Scientist: The target is the mitochondrial phosphatidylglycerophosphatase GEP4, with this sequence: MNISATLNVFKLFYNPKLCLPQLTIPTFQNLPIPINTSIKAIVVDKDNCISFPHDDKIWPAYEKHWEELKKRYPDNAILIVSNSAGSSDDLDYKQAKLLEDRTGVSVLRHSTKKPGCKDEILQYFYKNKIVEAPNEIAVVGDRLFTDIMMANMMGSYGVWIKNGVKPSRSIFCRLEKSLYNFLKPDQ

The starting minibinder is: GAEEVVRAAERIFEQIERESRSVEEYKRKAYAFLFVLKDMVMASKSPELRERLIALMEKELDKVERAGQ

Predicted starting complex, target first:
Amino acid sequence: MNISATLNVFKLFYNPKLCLPQLTIPTFQNLPIPINTSIKAIVVDKDNCISFPHDDKIWPAYEKHWEELKKRYPDNAILIVSNSAGSSDDLDYKQAKLLEDRTGVSVLRHSTKKPGCKDEILQYFYKNKIVEAPNEIAVVGDRLFTDIMMANMMGSYGVWIKNGVKPSRSIFCRLEKSLYNFLKPDQ
Amino acid sequence: GAEEVVRAAERIFEQIERESRSVEEYKRKAYAFLFVLKDMVMASKSPELRERLIALMEKELDKVERAGQ
């Protein structure tokens, strides 16, 4: 392993400021509705954000909040973006179609996984005339290094959910929270 | 093998500790390499390697969090 080259790649690729959210909330139930006066569209991660991992329905405790969100951001204003459903791994988009049925909102079909699908997200909202600029989009997810990183790369409003549907003891979640605490503005 | 990979990772953390000139520099470098290990765990097909890398990540994250206290 080339230590110097590896560290330089991670400085460029893992710029810690790219992983800083604009809003941090404990769970999806704490998402303000409306998020703020500038937001017209919402990108929502599925797994561990609004659903139990690998499930295709809204977590029961979040159903009321989900319905309130859909009322405030109707039609094509909410878009689910998943690295499984709607991705190139989703044969005939069967997962995406099931998820749309169960949630009542659109699932992005995309060829590049998060955070690389940002242009496809922008095209969706521009085509549907929901937003005029990326800063009118909120990205809501539980992962700093996919969801929040994508939000920052897009110039959008990142909302980080600290506690997923499944309480996680994973070192990855701990690492993300640890880095966030190290980087967050002076407290 | 798994042992060789884990030892290489341990040596990198030791080098970061020796060469860093401040707590802030140490933390930045250690966090960066912890994300290298995350990617290695995600890519690994070996349950043994994943388990050992996770254990190393836990140990080293403990050290990073304690640094400067």

Every effect on binding comes from computed scoring of a modelled structure, with nothing measured experimentally.

What does Ile54Lys do to the binder?

Colleague: Ile54, on helix 3, rests against target Ile171. The mutant scores level with the start, which remains the working design. Lysine still touches Ile171, probably through its hydrocarbon stem, and binder Glu58 gains a salt bridge to target Arg174.

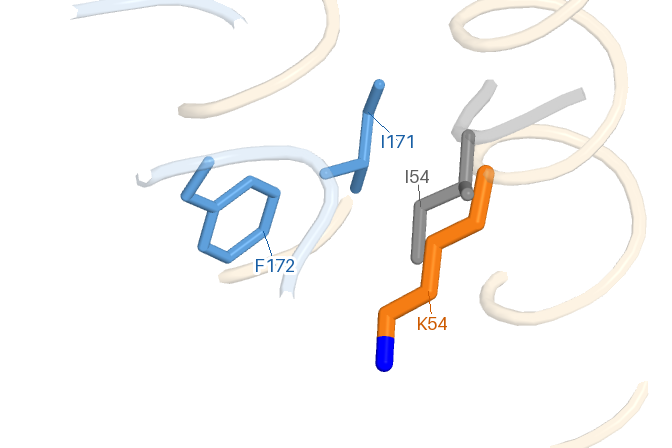
Ile54Lys near target Ile171 and Phe172, with the old side chain gray, the new one orange and target residues blue. The close-ups each come from a single predicted structure, whose polar contacts are dashed; a bond that most other predictions lack is treated as absent in the text.

Scientist: What about Lys38Tyr?

Colleague: Lys38, on helix 2, touches target Phe172 and sits near the like charge of target Arg143. The mutant is expected to be a much stronger binder and becomes the working design. Tyrosine keeps Phe172 and adds target Phe145, while binder Phe35 trades target Leu175 and Leu179 for Met149. The replacement probably both relieves charge repulsion and puts an aromatic ring among aromatic neighbours.

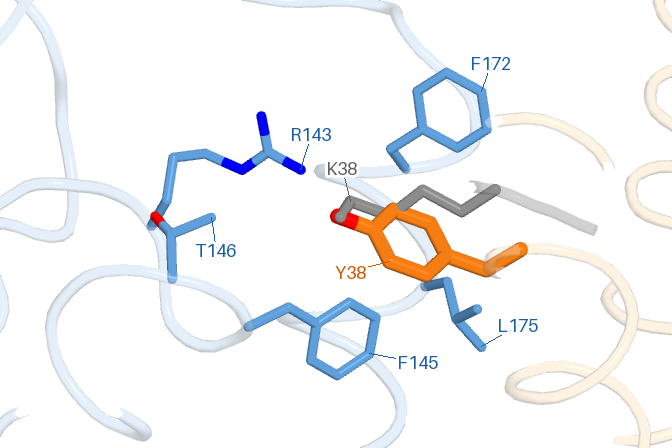
Lys38Tyr among target Arg143, Phe145 and Phe172.

Scientist: How does Glu58Tyr fare?

Colleague: Glu58, on helix 3, lies against target Ile171. This mutant scores far below the working design. Tyrosine keeps that contact and hydrogen-bonds to the backbone of target Arg169 and Ile171. However, binder Tyr38 loses target Phe145, binder Ile54 loses target Phe172, and binder Phe35 changes partners. The local gain seems to cost more valuable packing elsewhere.

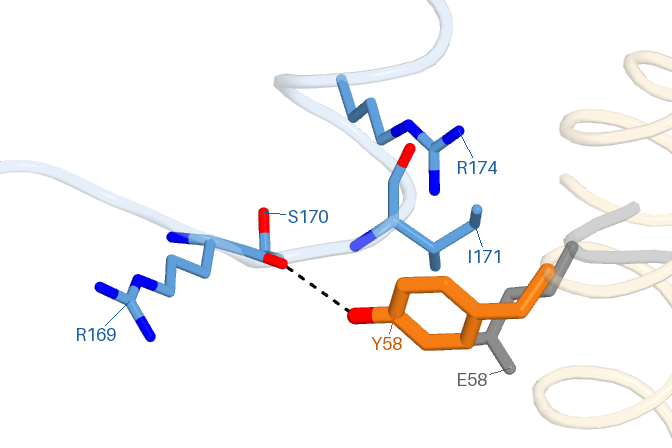
Glu58Tyr beside target Arg169, Ser170, Ile171 and Arg174.

Scientist: And Ile54Leu/Glu65Arg?

Colleague: Ile54 now touches target Ile171 and Phe172. Glu65, further along helix 3, forms a salt bridge with target Arg174 and a hydrogen bond with target Ser178. A much weaker binder is expected. Leucine retains only Phe172, and arginine touches Ser178 without either polar link. Arg174 also switches its salt bridge from binder Asp62 to Glu58. A positive charge facing Arg174 is a plausible cause, though the pair doesn't isolate it.

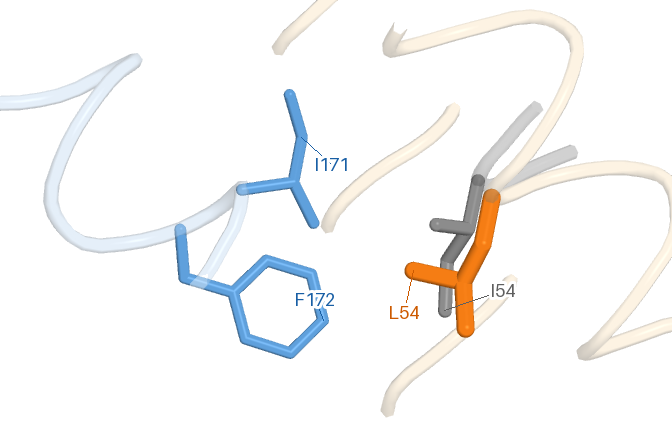
Ile54Leu with target Ile171 and Phe172.

Scientist: What happens with Leu61Ser/Glu65Lys?

Colleague: Leu61, on helix 3, nestles among target Ile171, Arg174 and Leu175, while Glu65 bonds to target Arg174 and Ser178. The pair scores far below the working design. No reliable binding arrangement emerges, so the new contacts are unknown. Removing a hydrophobic side chain and reversing a charge could both contribute.

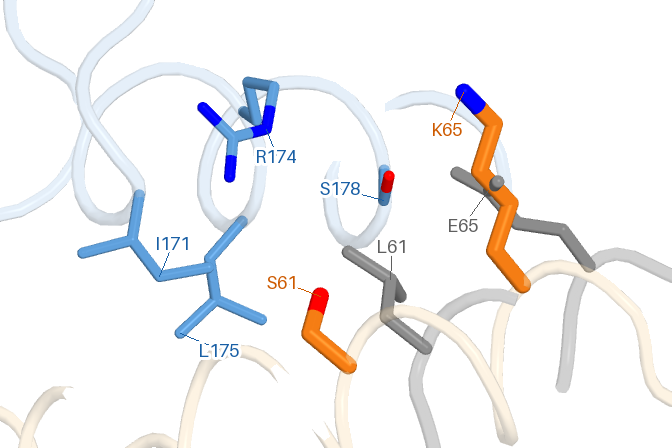
Leu61Ser/Glu65Lys with target Ile171, Arg174, Leu175 and Ser178.

Scientist: And Leu61Thr/Glu65Lys?

Colleague: This replaces the same leucine, against target Ile171, Arg174 and Leu175, and the same glutamate, bonded to Arg174 and Ser178. It is expected to be a much weaker binder. Threonine reaches Ile171 and Leu175 but not Arg174, lysine only grazes Ser178, and binder Asp62 loses its salt bridge too. Disruption around Arg174 probably matters, but either replacement could be responsible.

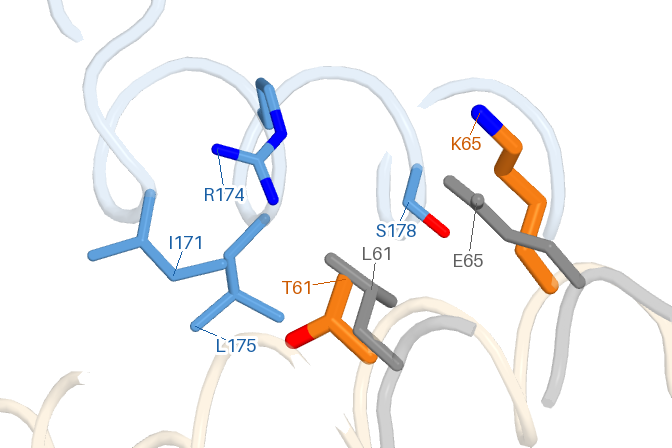
Leu61Thr/Glu65Lys facing target Ile171, Arg174, Leu175 and Ser178.

Scientist: What does Phe35Asp/Val36Lys do on helix 2?

Colleague: Phe35 sits against target Phe145 and Met149, and Val36 against target Val9. The mutant scores far below the working design. Aspartate touches Val9 instead of the ring's partners, and lysine just brushes target Phe10. Binder Tyr38 gains a hydrogen bond to target Arg143, while binder Met57 loses target Phe172. Charged side chains likely suit this oily surface poorly, because they give up water without finding an opposite charge.

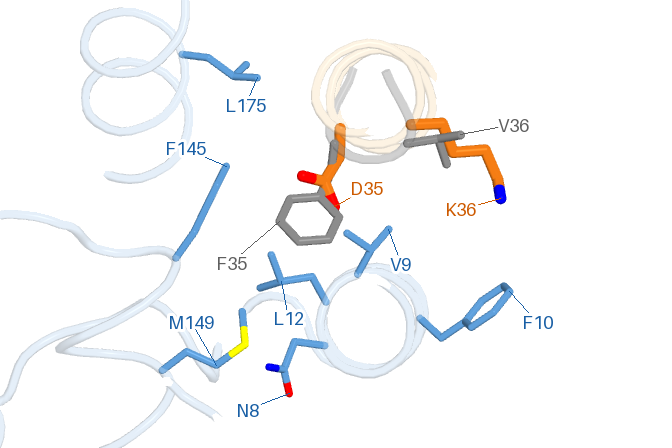
Phe35Asp/Val36Lys near target Val9, Phe10, Phe145 and Met149.

Scientist: How about Glu58Trp/Leu61Trp?

Colleague: Both original residues touch target Ile171, and Leu61 also meets target Arg174 and Leu175. This is expected to be a far weaker binder. Its placement on the target is too uncertain to assign contacts. Two bulky rings a helical turn apart may simply not fit.

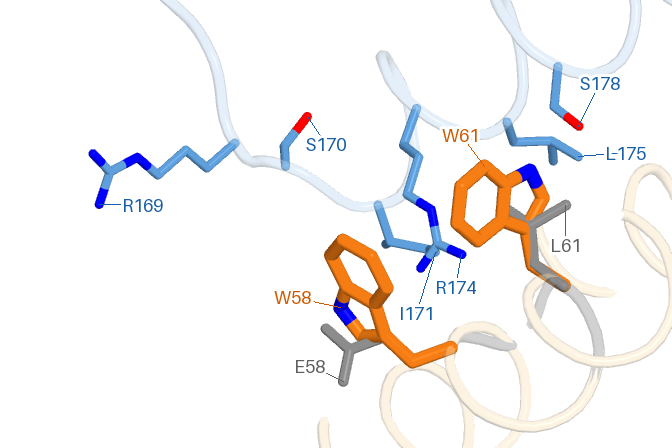
Glu58Trp/Leu61Trp laid onto the working design's pose, near target Ile171, Arg174 and Leu175.

Scientist: What comes of Tyr38Met/Glu58Arg?

Colleague: Tyr38 contacts target Phe145 and Phe172, and Glu58 contacts target Ile171. Together the replacements score far below the working design. Methionine keeps only Phe172, while arginine still touches Ile171. Binder Phe35 leaves target Met149 and returns toward Leu175 and Leu179. Much of the packing that came with tyrosine disappears, suggesting that the ring matters, although Glu58Arg may share responsibility.

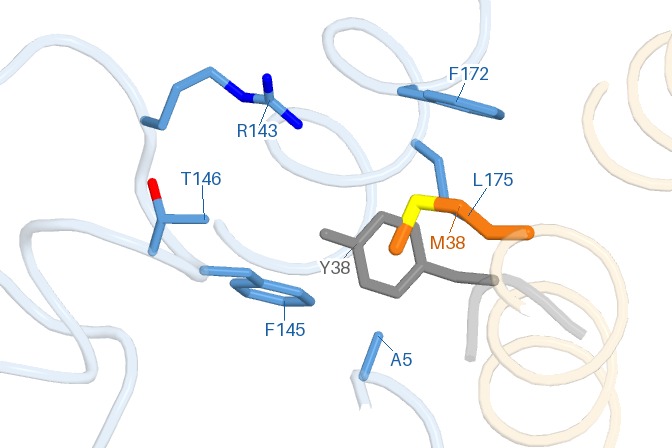
Tyr38Met among target Arg143, Phe145, Phe172 and Leu175.

Scientist: What about Glu65Tyr alone?

Colleague: Glu65 has its salt bridge to target Arg174 and hydrogen bond to target Ser178. The mutant is expected to be a weaker binder. Tyrosine leans on Ser178 but makes neither link, and binder Phe35 loses target Met149. New hydrogen bonds from binder Tyr38 to target Arg143 and binder Asp39 to target Thr6 apparently don't compensate.

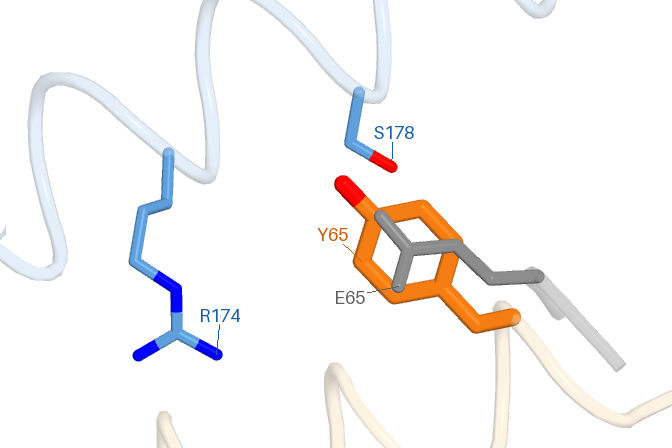
Glu65Tyr beside target Arg174 and Ser178.

Scientist: And Glu65Gln?

Colleague: Here the glutamate bonded to target Arg174 and Ser178 becomes a neutral amide of similar size. The mutant scores about the same as the working design, which keeps glutamate. Glutamine hydrogen-bonds to both partners. That suggests this position needs well-placed polar bonds more than a negative charge.

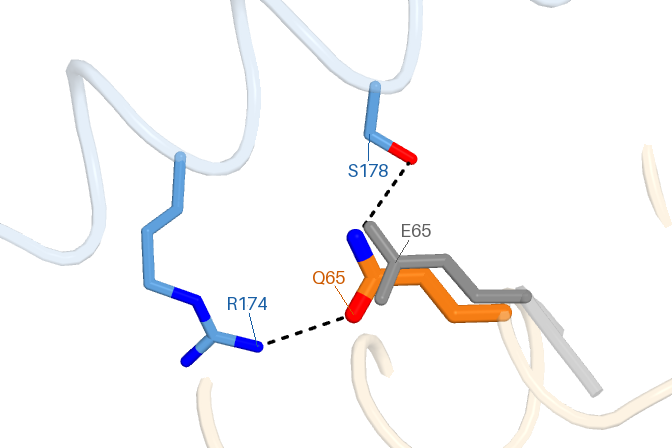
Glu65Gln beside target Arg174 and Ser178.

Scientist: How does Tyr31Trp compare?

Colleague: Tyr31, on helix 2, lies against target Leu175, Ser178, Leu179 and Phe182, hydrogen-bonding to both the side chain and backbone of Ser178. The mutant scores far below the working design. Tryptophan loses those bonds and Phe182 while keeping the other packing. Binder Glu65 also loses its bond to Ser178, and binder Met57 leaves target Phe172. Tyrosine's shape and hydroxyl appear to fit in a way the larger ring cannot copy.

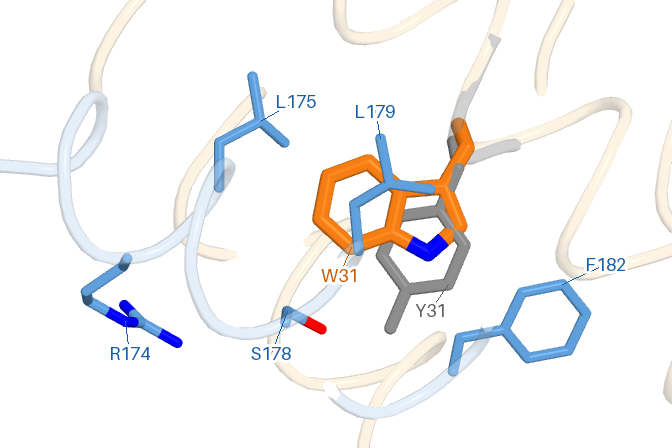
Tyr31Trp against target Leu175, Ser178, Leu179 and Phe182.

Scientist: What is the effect of Leu34Met/Met57Phe?

Colleague: Leu34, on helix 2, touches target Leu175, and Met57, on helix 3, touches target Ile171 and Phe172. A weaker binder is expected. Both positions keep their partners and phenylalanine adds Leu175, but binder Met42 loses Phe172. The rigid ring might crowd this cluster, though the contacts don't clearly explain the decline or separate the replacements.

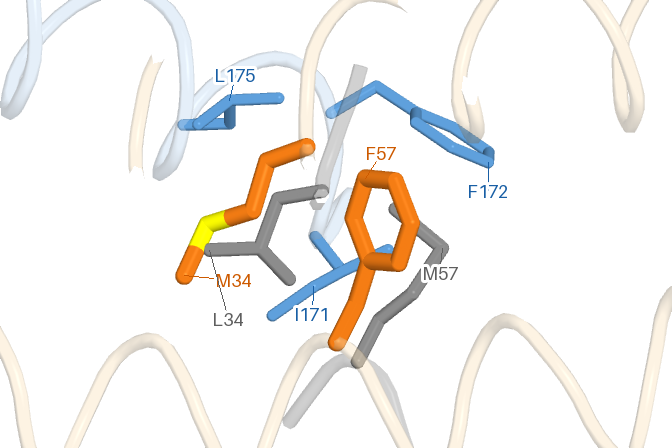
Leu34Met/Met57Phe around target Ile171, Phe172 and Leu175.

Scientist: And Val5Phe/Asp39Arg?

Colleague: Neither Val5, on helix 1, nor Asp39, on helix 2, has a consistent target contact. The mutant scores above the working design and takes its place, carrying Lys38Tyr along. The new residues make no lasting contact either, but the binder shifts on the target. Binder Ala8 and Ile12 now meet target Ile3 and Leu7 respectively, and binder Ala32 moves from target Phe13 to Tyr14. The benefit seems indirect, perhaps from this added hydrophobic packing, and can't be assigned to either replacement alone.

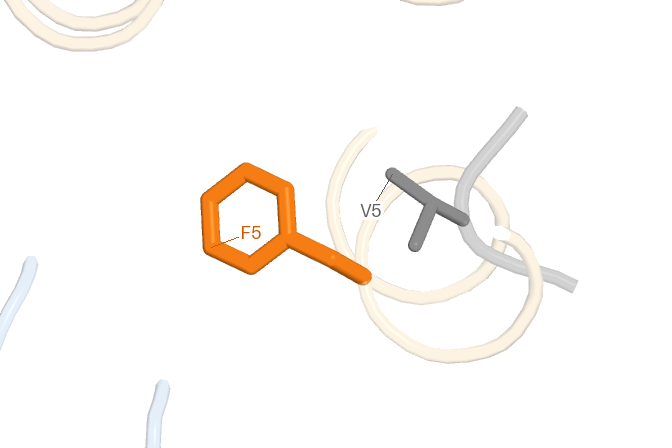
Val5Phe, with no target residue close enough to be drawn.

Scientist: What does Lys45Ser/Ile54Lys do?

Colleague: Lys45 sits in a loop with no regular target partner, while Ile54 touches target Ile171 and Phe172. Predicted binding is essentially unchanged, so the working design stays. Serine finds no steady partner, and lysine keeps both of isoleucine's. Binder Glu58 gains a salt bridge to target Arg174, possibly offsetting lost packing against target Ile3 and Leu7.

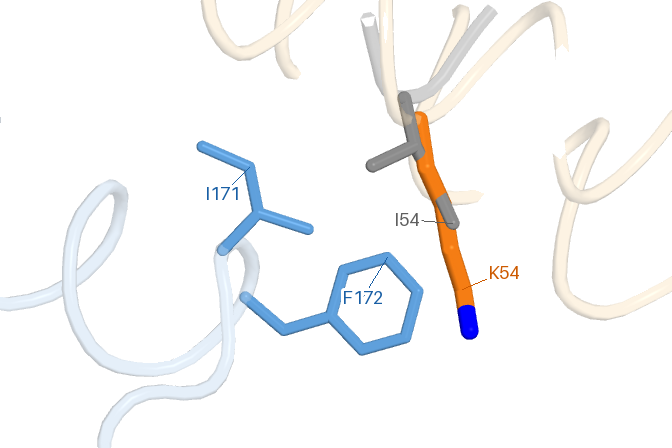
Ile54Lys next to target Ile171 and Phe172.

Scientist: How about Ile12Val/Glu24Asp?

Colleague: Ile12, on helix 1, contacts target Leu7, and Glu24, on helix 2, skims target Phe182. The mutant scores on a par with the working design and isn't carried forward. Valine reaches target Ile3 as well as Leu7, and aspartate still skims Phe182. Both replacements shorten a side chain while preserving its chemistry, which probably explains the tolerance.

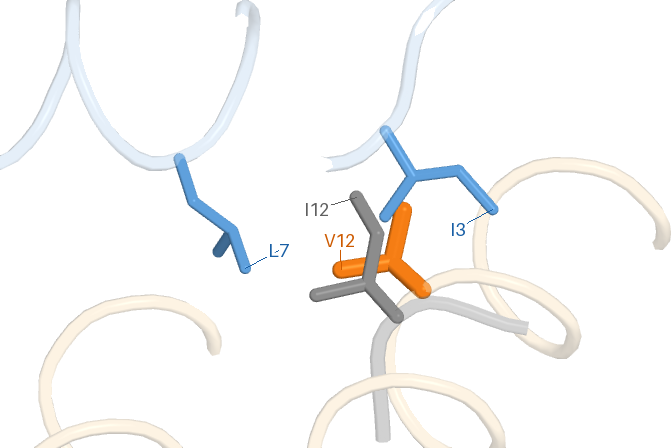
Ile12Val with target Ile3 and Leu7.

Scientist: What happens with Lys27Gln?

Colleague: Lys27, on helix 2, lies against target Phe182. This one scores below the working design. Glutamine still touches the ring, but binder Tyr31 loses its hydrogen bond to the backbone of target Ser178, and binder Met40 loses target Leu7. Lysine's long stem and positive charge may suit the aromatic ring better and help seat the helix.

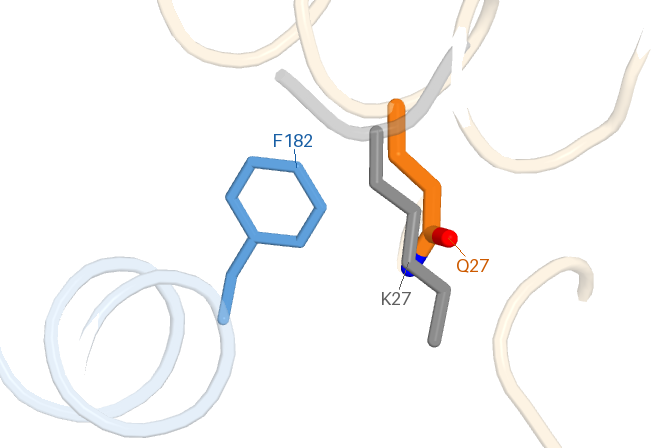
Lys27Gln beside target Phe182.

Scientist: And Val36Met/Glu65Arg?

Colleague: Val36 now rests on target Phe10, while Glu65 bonds to target Arg174 and Ser178. The mutant is expected to be a much weaker binder. Methionine keeps Phe10, but arginine touches Ser178 without either polar link. Binder Tyr31 loses its bond to the Ser178 backbone, and packing on target Ile3 and Leu7 thins, although binder Glu58 gains a salt bridge to Arg174. Charge reversal at position 65 is again a likely cause, though never isolated.

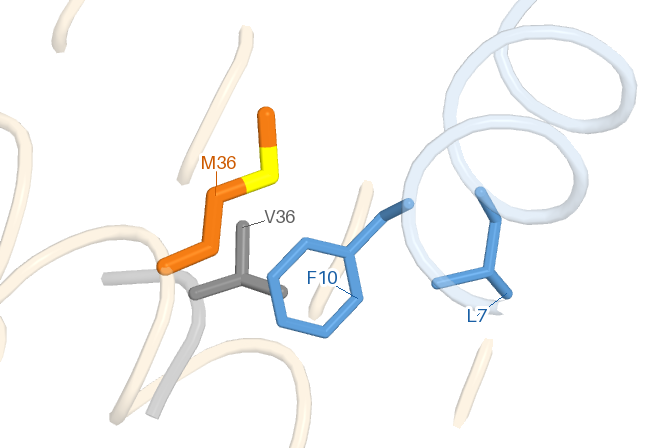
Val36Met near target Leu7 and Phe10.

Scientist: Which design is best overall?

Colleague: The one carrying Val5Phe/Lys38Tyr/Asp39Arg. It is expected to be a much stronger binder than the start, and its interface is predicted with confidence. Its sequence is: GAEEFVRAAERIFEQIERESRSVEEYKRKAYAFLFVLYRMVMASKSPELRERLIALMEKELDKVERAGQ

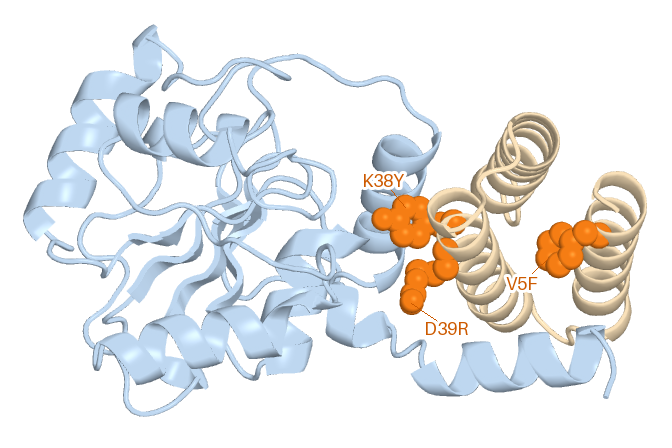
The whole final complex, with the target pale blue, the binder pale orange and the Val5Phe/Lys38Tyr/Asp39Arg side chains as orange spheres.

Scientist: So what does this target want from a binder?

Colleague: The predictions favor a broad hydrophobic face on helices 2 and 3. Aromatic side chains at binder positions 35 and 38 cover target Phe145, Met149 and Phe172, with tyrosine much preferred to lysine near target Arg143. Binder Leu34, Val41, Met42, Met57 and Leu61 supply nonpolar packing around target Ile171, Phe172 and Leu175, while position 54 accepts isoleucine or lysine. Additional packing from helix 1 onto target Ile3 and Leu7 appears helpful.

At the polar edge, they favor binder Tyr31 bonding to target Ser178, binder Lys27 beside target Phe182, and glutamate or glutamine at position 65 linking target Arg174 and Ser178.

They disfavor tryptophan at binder position 31 and tyrosine at 58 or 65. Paired replacements also argue, less directly, against positive charge at 65, charges at 35 and 36, and small polar or very bulky residues at 61. A new contact appears worthwhile mainly when the surrounding aromatic packing and hydrogen bonds survive it.